User: The target is the PKD domain of xanthomonalisin, from Xanthomonas sp.

Target sequence: TNAPPVANFSVATTGLVATFTDSSTDSDGSIASHAWTFGDGSTSTATSPSHTYSAAGTYSVAETVTDNAGATSTKTSSVTVSSSGGTG

Starting minibinder sequence: SRARRAWAKKLLEVYEKTEEKFAKNPNSPKMRELGNRLIDVMELAQYDVAEALKLLEELEKAIEAQ

Here is the predicted structure of the unmutated complex.
Amino acid sequence: TNAPPVANFSVATTGLVATFTDSSTDSDGSIASHAWTFGDGSTSTATSPSHTYSAAGTYSVAETVTDNAGATSTKTSSVTVSSSGGTG
Amino acid sequence: SRARRAWAKKLLEVYEKTEEKFAKNPNSPKMRELGNRLIDVMELAQYDVAEALKLLEELEKAIEAQ
Repeated sequence: TNAPPVANFSVATTGLVATFTDSSTDSDGSIASHAWTFGDGSTSTATSPSHTYSAAGTYSVAETVTDNAGATSTKTSSVTVSSSGGTG
Repeated sequence: SRARRAWAKKLLEVYEKTEEKFAKNPNSPKMRELGNRLIDVMELAQYDVAEALKLLEELEKAIEAQ
């Protein structure tokens, strides 16, 4: 029986950009896919995506990982971005 | 299982479709709502992948309508 994966990630923000680093694990199989929702209606299937929000706010972000047997795990986090990082 | 394989395939299809819809309308409150529903479906898949697949298919239709 395949053990389910364990979703995990960290996030760093700069202005409206959130950069995610995947740290998900699967003890007896490999992770076959990553699926992200960013709380603004967008998604990504990148392993460690970088997402630029169009507006400042607090968003519920989720990463779902799926192993080769189709078992999944989801981690969610609140991510706050702001527009104060302008260039000059 | 067959349900888990179907889930994994459909999930990737829905994510690709969602990316396309978001790119065309990135400030849609409806797409934000659908993204939150997707989170709930994915959490359910850890426990009941057959029901999660059913809900994912319903959610896909709502996303396509955007």

Advisor: All structures and binding outcomes here are computed predictions, not laboratory measurements.

User: Quick check on the binder mutations p.Glu19Asp and p.Asn36Lys together: gain, loss, or wash?

Advisor: A predicted loss. In the starting design, our template, Glu19 on helix 1 rests against the target's Thr43, and Asn36 on helix 2 grazes the target's Ser60. The variant cannot be placed reliably. Aspartate's shorter reach and weaker helix preference could matter, but so could the new lysine.

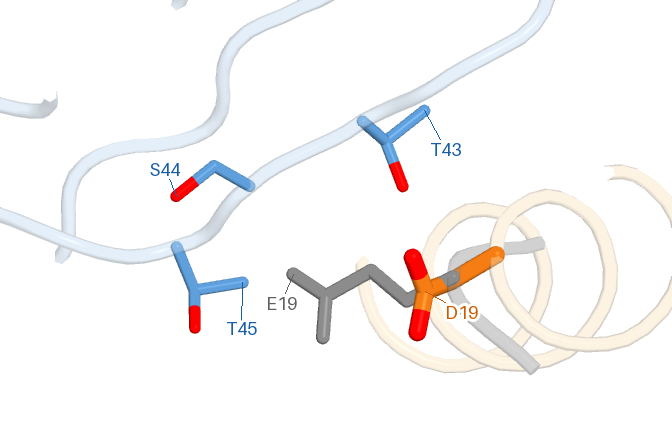
The p.Glu19Asp site beside the target's Thr43, Ser44 and Thr45, with the old side chain gray, the new one orange and target residues blue. The close-ups each come from a single predicted structure, whose polar contacts are dashed; the text counts only contacts that most of the models share.

User: Is binding impaired by p.Leu11Asp, p.Phe22Leu and p.Gln46Asn?

Advisor: Yes, severely in the prediction, which finds no dependable binding position. The template's Leu11 skims the target's Ala35, Thr64 and Thr66, its Phe22 covers target residues Asp40 to Ser42, and its Gln46 meets the target's Ser73. Burying a charge at position 11 is a plausible cause, though untested alone.

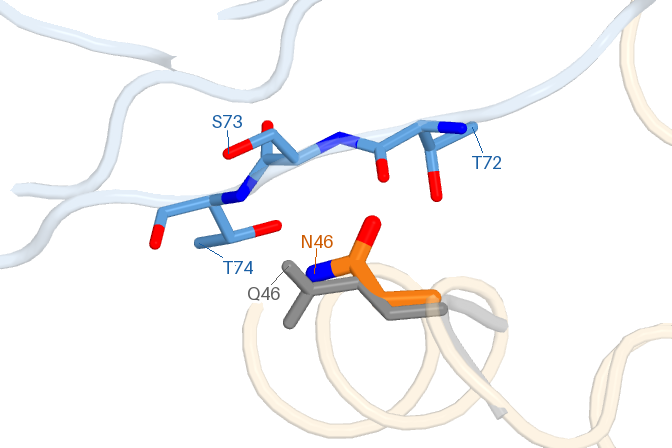
The p.Gln46Asn variant laid onto the template's pose, near the target's Thr72, Ser73 and Thr74.

User: Verdict on p.Phe22Ala?

Advisor: Strongly beneficial for predicted binding, and this becomes the template. Near the end of helix 1, phenylalanine touches the target's Asp40, Gly41 and Ser42, while alanine touches only Ser42. Less contact does better, perhaps because the ring crowds this target loop.

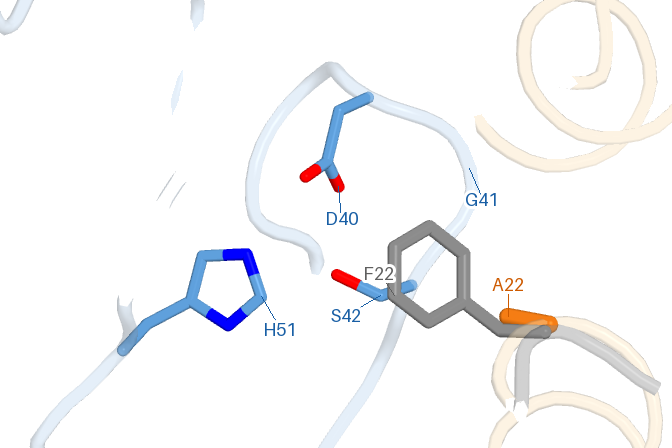
The p.Phe22Ala site with the target's Asp40, Gly41, Ser42 and His51.

User: And p.Glu19Gly: gain, loss, or wash?

Advisor: A large predicted loss. Glycine retains the backbone hydrogen bond to the target's Thr43 but gives up glutamate's packing there. Its flexibility may also weaken helix 1, a concern shared with the earlier aspartate.

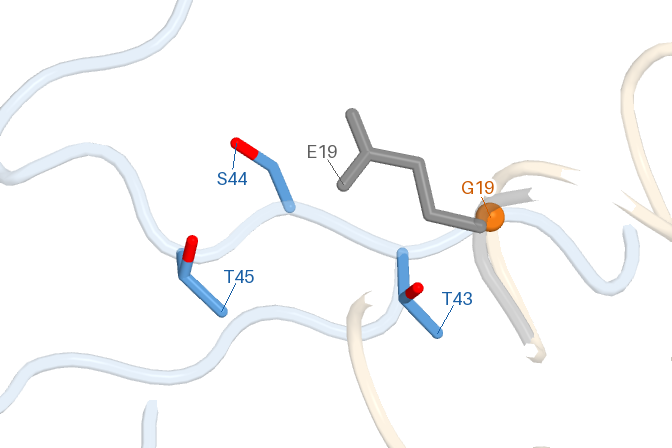
The p.Glu19Gly site with the target's Thr43, Ser44 and Thr45.

User: Do p.Gly35Asn and p.Ala45Gly impair binding?

Advisor: Not at all; predicted binding is enhanced, and both enter the template. On helix 2, Gly35 only brushes the target's Thr37. Asparagine lies against the target's Thr37 and Gly41 and hydrogen-bonds to the backbone of its Gly39 and Gly41. The binder's Met31 also reaches Gly41, while its Ile39 leaves Thr37. Position 45 grazes the target's Thr72 either way. An amide suits exposed loop backbone, so Asn35 is the likelier contributor, although it is not isolated.

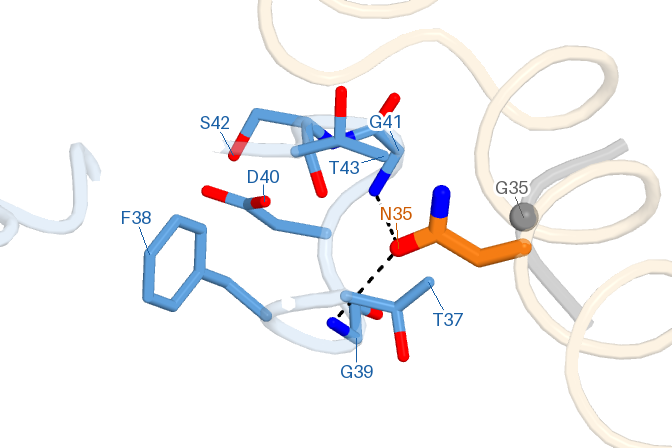
The p.Gly35Asn site along the target's Thr37 to Thr43.

User: Verdict on p.Tyr15Ile?

Advisor: Neutral in the prediction, so the template keeps tyrosine. Isoleucine on helix 1 retains the target's Ala35 and Thr43, including the backbone hydrogen bond, and trades its Trp36 and Thr37 for Thr45. The binder's Leu11 gains contact with the target's Thr64. An aromatic ring seems unnecessary here.

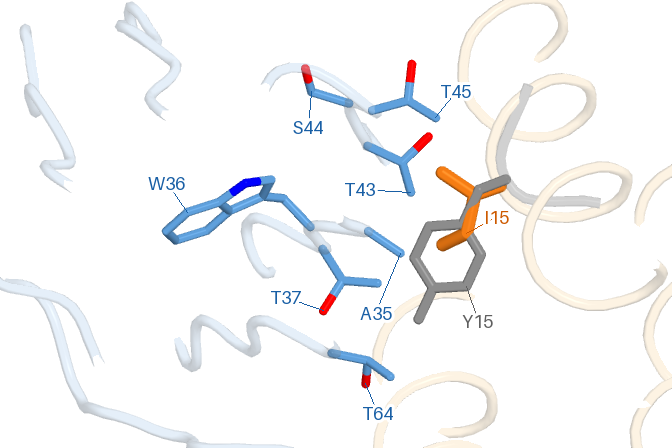
The p.Tyr15Ile site with the target's Ala35 to Thr37, Thr43 to Thr45, and Thr64.

User: Quick check on p.Thr18Tyr: gain, loss, or wash?

Advisor: A large predicted loss, with no trustworthy placement. The binder's small Thr18 sits against the target's Thr43, one helical turn from position 22. Tyrosine is probably too bulky beside this loop.

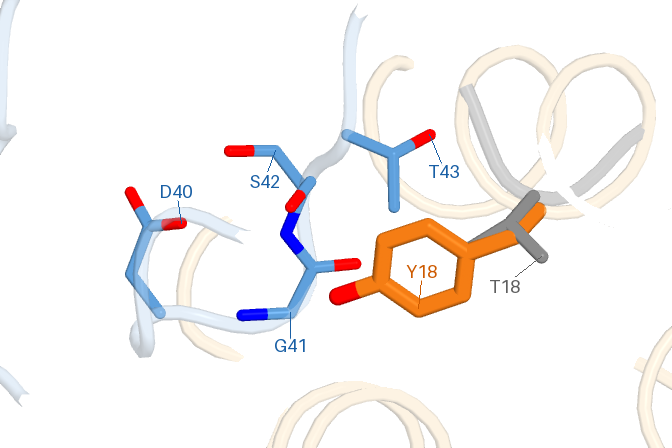
The p.Thr18Tyr variant laid onto the template's pose, beside the target's Asp40 to Thr43.

User: Is binding impaired by p.Arg4Phe?

Advisor: Yes, predicted binding suffers badly, and the docking becomes uncertain. Arg4, early in helix 1, lies over the target's Gly70. A flexible, charged side chain may suit this edge better than a rigid hydrophobic ring, though that lone contact does not explain so large an effect.

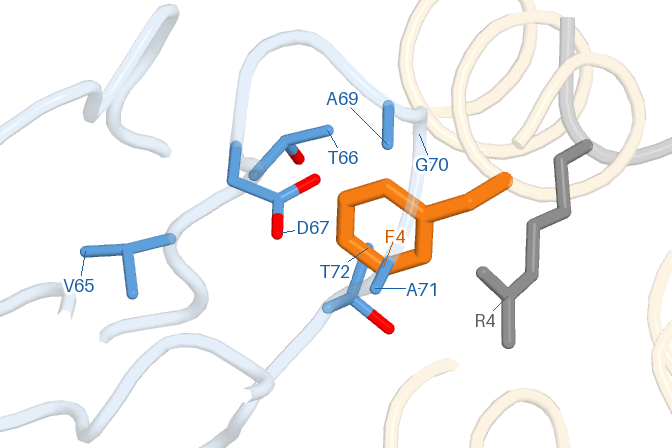
The p.Arg4Phe variant laid onto the template's pose, near the target's Val65 to Asp67 and Ala69 to Thr72.

User: Verdict on p.Ala3Val, p.Tyr15Ile and p.Met42Gln together?

Advisor: Beneficial as modelled, and all three join the template. Position 3 has no lasting target contact before or after. Ile15 again keeps the target's Ala35 and Thr43 while releasing Trp36 and Thr37. On helix 2, Met42 simply leans on the target's Thr64, whereas glutamine hydrogen-bonds to Thr37 and Thr64, with a backbone hydrogen bond to Thr74. The binder's Asn35 also bonds to the target's Asp40 backbone. Since Ile15 alone is neutral, pairing an amide with threonine hydroxyls is the most plausible explanation, though unproven.

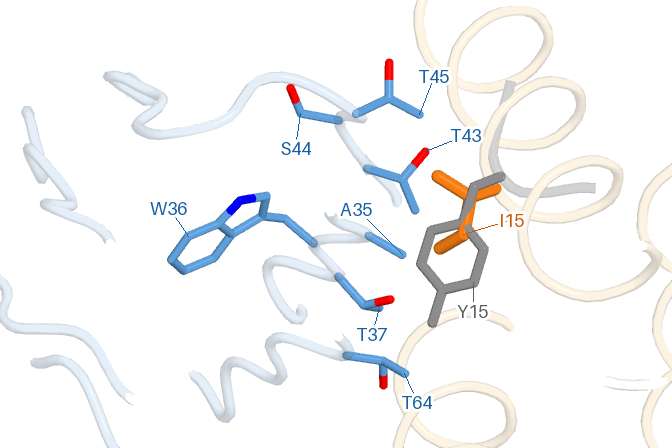
The p.Tyr15Ile site with the target's Ala35 to Thr37, Thr43 to Thr45, and Thr64.

User: What about p.Thr18Ile, p.Leu38Ile and p.Glu43Asp: gain, loss, or wash?

Advisor: A predicted loss. Ile18 adds the target's Ser42 to its Thr43 contact, but on helix 2, Ile38 only skims the target's Thr37, where leucine sits snugly. The shorter Asp43 loses glutamate's packing and hydrogen bond with the target's Thr76 and merely grazes Thr74. The binder's Trp7 also loses its hydrogen bond to the target's Thr72. Reduced reach may matter, but no single mutation can be blamed.

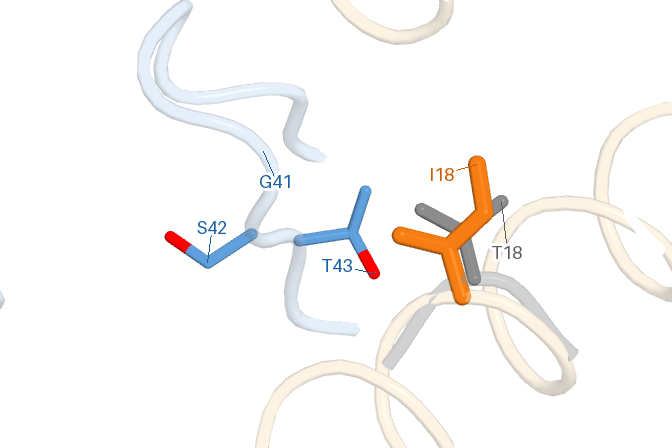
The p.Thr18Ile site with the target's Gly41, Ser42 and Thr43.

User: Is binding impaired by p.Glu43Gln?

Advisor: No, predicted binding is preserved, and the template stays unchanged. Glutamine still rests on the target's Thr76 but lacks the hydrogen bond. Together with the aspartate result, this hints that length matters more than charge.

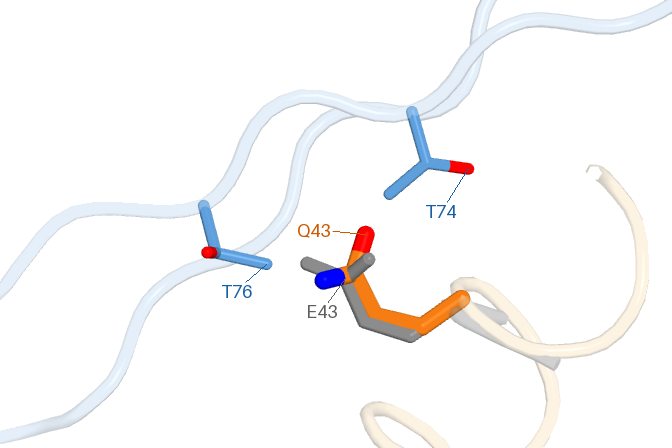
The p.Glu43Gln site with the target's Thr74 and Thr76.

User: Verdict on p.Trp7Phe, p.Ile15Leu and p.Gln42Met?

Advisor: Detrimental in the prediction. Phe7 still touches the target's Thr72 but has no ring NH to donate tryptophan's hydrogen bond. Leu15 adds contact with the target's Trp36 and Thr45. Met42 lies against the target's Thr37, Ala62 and Thr64, without glutamine's side-chain hydrogen bonds. Extra nonpolar contact apparently fails to replace the polar pairings, though the effects cannot be separated.

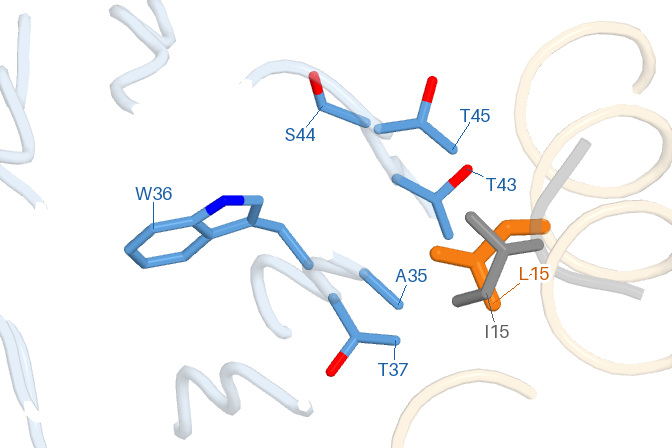
The p.Ile15Leu site with the target's Ala35 to Thr37 and Thr43 to Thr45.

User: Quick check on p.Ala8Gln: gain, loss, or wash?

Advisor: A predicted loss. Ala8 on helix 1 lightly touches the target's Thr66, Gly70 and Thr72. Glutamine presses more fully against Thr66 and Gly70 without adding a hydrogen bond. The contacts leave the cause unclear, but space may be tight.

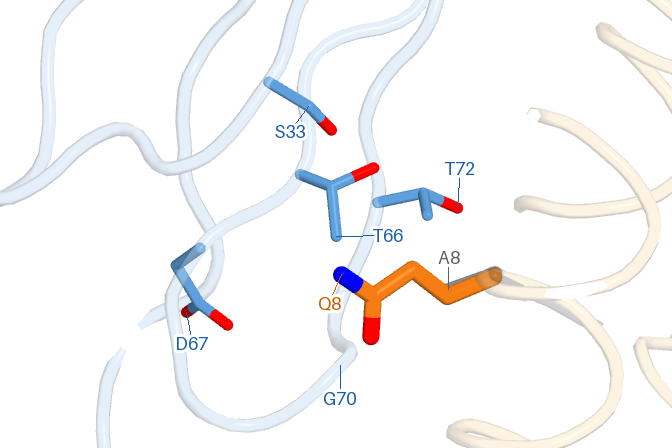
The p.Ala8Gln site with the target's Ser33, Thr66, Asp67, Gly70 and Thr72.

User: Do p.Arg4Ala, p.Ala8Gly and p.Gln42Arg impair binding?

Advisor: Yes, predicted binding falls sharply, and no convincing arrangement emerges. Alanine cannot match Arg4's reach over the target's Gly70 and Ala71, and Gly8 may loosen the helix. Arg42 puts a long, charged group where glutamine bonds to the target's Thr37 and Thr64. Any of these could contribute.

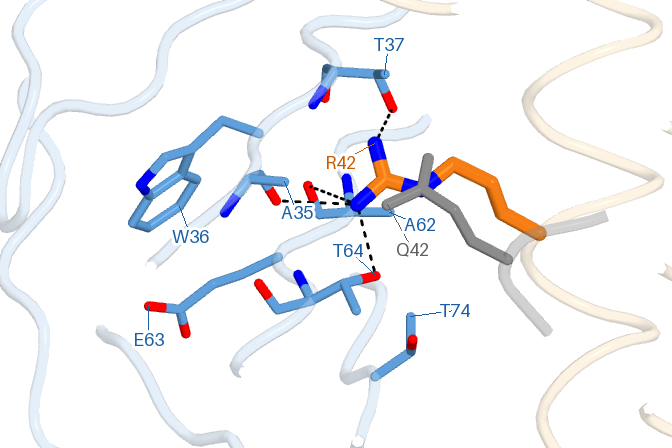
The p.Gln42Arg site with the target's Ala35 to Thr37, Ala62 to Thr64, and Thr74.

User: Verdict on p.Glu19Leu?

Advisor: Neutral as modelled, so the template keeps glutamate. Both residues make just a backbone hydrogen bond to the target's Thr43. Leucine and glutamate favor helices, unlike glycine and aspartate, suggesting that helix support matters more here than charge.

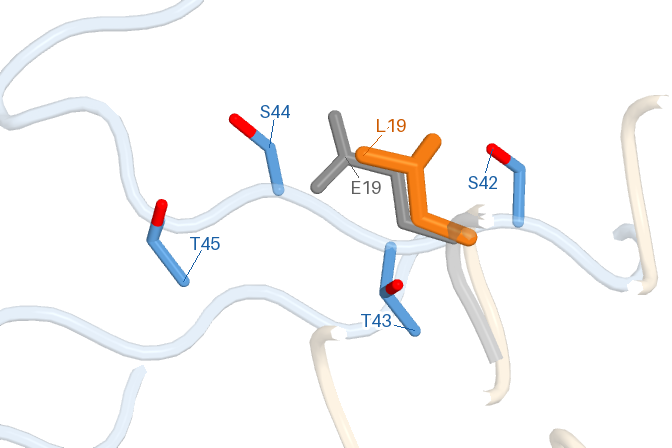
The p.Glu19Leu site with the target's Ser42 to Thr45.

User: And p.Ile39Lys: gain, loss, or wash?

Advisor: A large predicted loss, leaving the binder's position unresolved. Ile39 on helix 2 nestles against the target's Thr37, Ser60 and Ala62. Lysine probably forces a charge onto an uncharged patch of sheet better suited to a compact hydrophobic group.

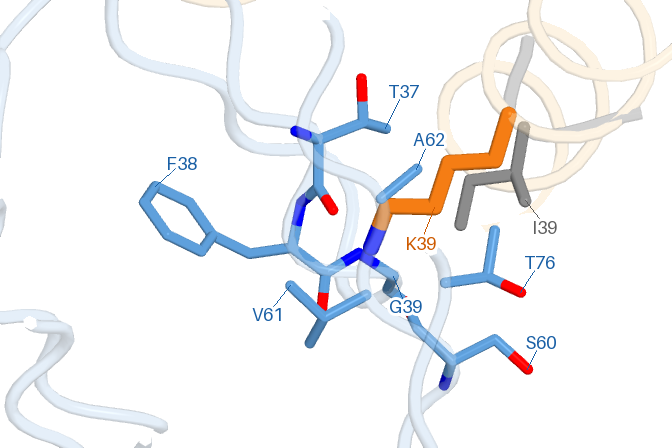
The p.Ile39Lys variant laid onto the template's pose, near the target's Thr37 to Gly39, Ser60 to Ala62, and Thr76.

User: Which design is best overall?

Advisor: The template from step nine, carrying p.Ala3Val, p.Tyr15Ile, p.Phe22Ala, p.Gly35Asn, p.Met42Gln and p.Ala45Gly. Its interface is confidently modelled, and its predicted binding is far better than the starting design's.

Final sequence: SRVRRAWAKKLLEVIEKTEEKAAKNPNSPKMRELNNRLIDVQELGQYDVAEALKLLEELEKAIEAQ

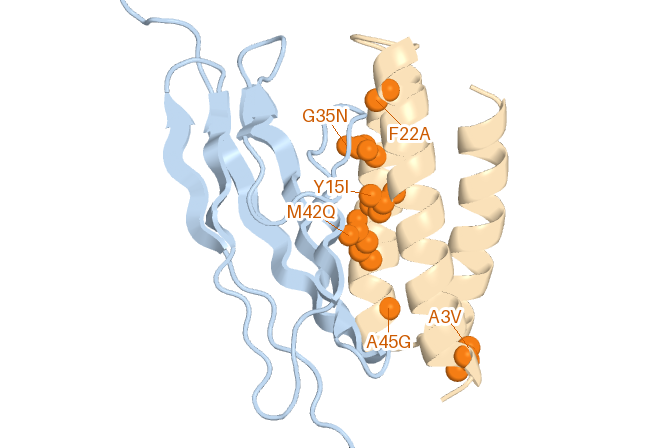
The whole final complex, with the target pale blue, the binder pale orange and side chains differing from the start as orange spheres.

User: What does this target want from a binder?

Advisor: The predictions favor two helices lying across its threonine-rich sheet and adjoining loop. On helix 1, they favor Arg4 over the target's Gly70 and Ala71, Trp7 bonding to the target's Thr72, and hydrophobic residues at 11 and 15, where isoleucine and tyrosine both serve. Positions 8, 18 and 22 do best with small side chains, and 19 with a helix former.

On helix 2, they favor amides at 35, for the target's Gly39 to Ser42 backbone, and at 42, for its Thr37 and Thr64. Hydrophobic Leu38 and Ile39 cover the sheet, while glutamate or glutamine at 43 reaches the target's Thr76. Several of these preferences rest on combined mutations and remain tentative.

The predictions argue against aromatic rings at binder positions 4, 18 and 22, glycine at 19, glutamine at 8, lysine at 39 and, less certainly, charges at 11 or 42.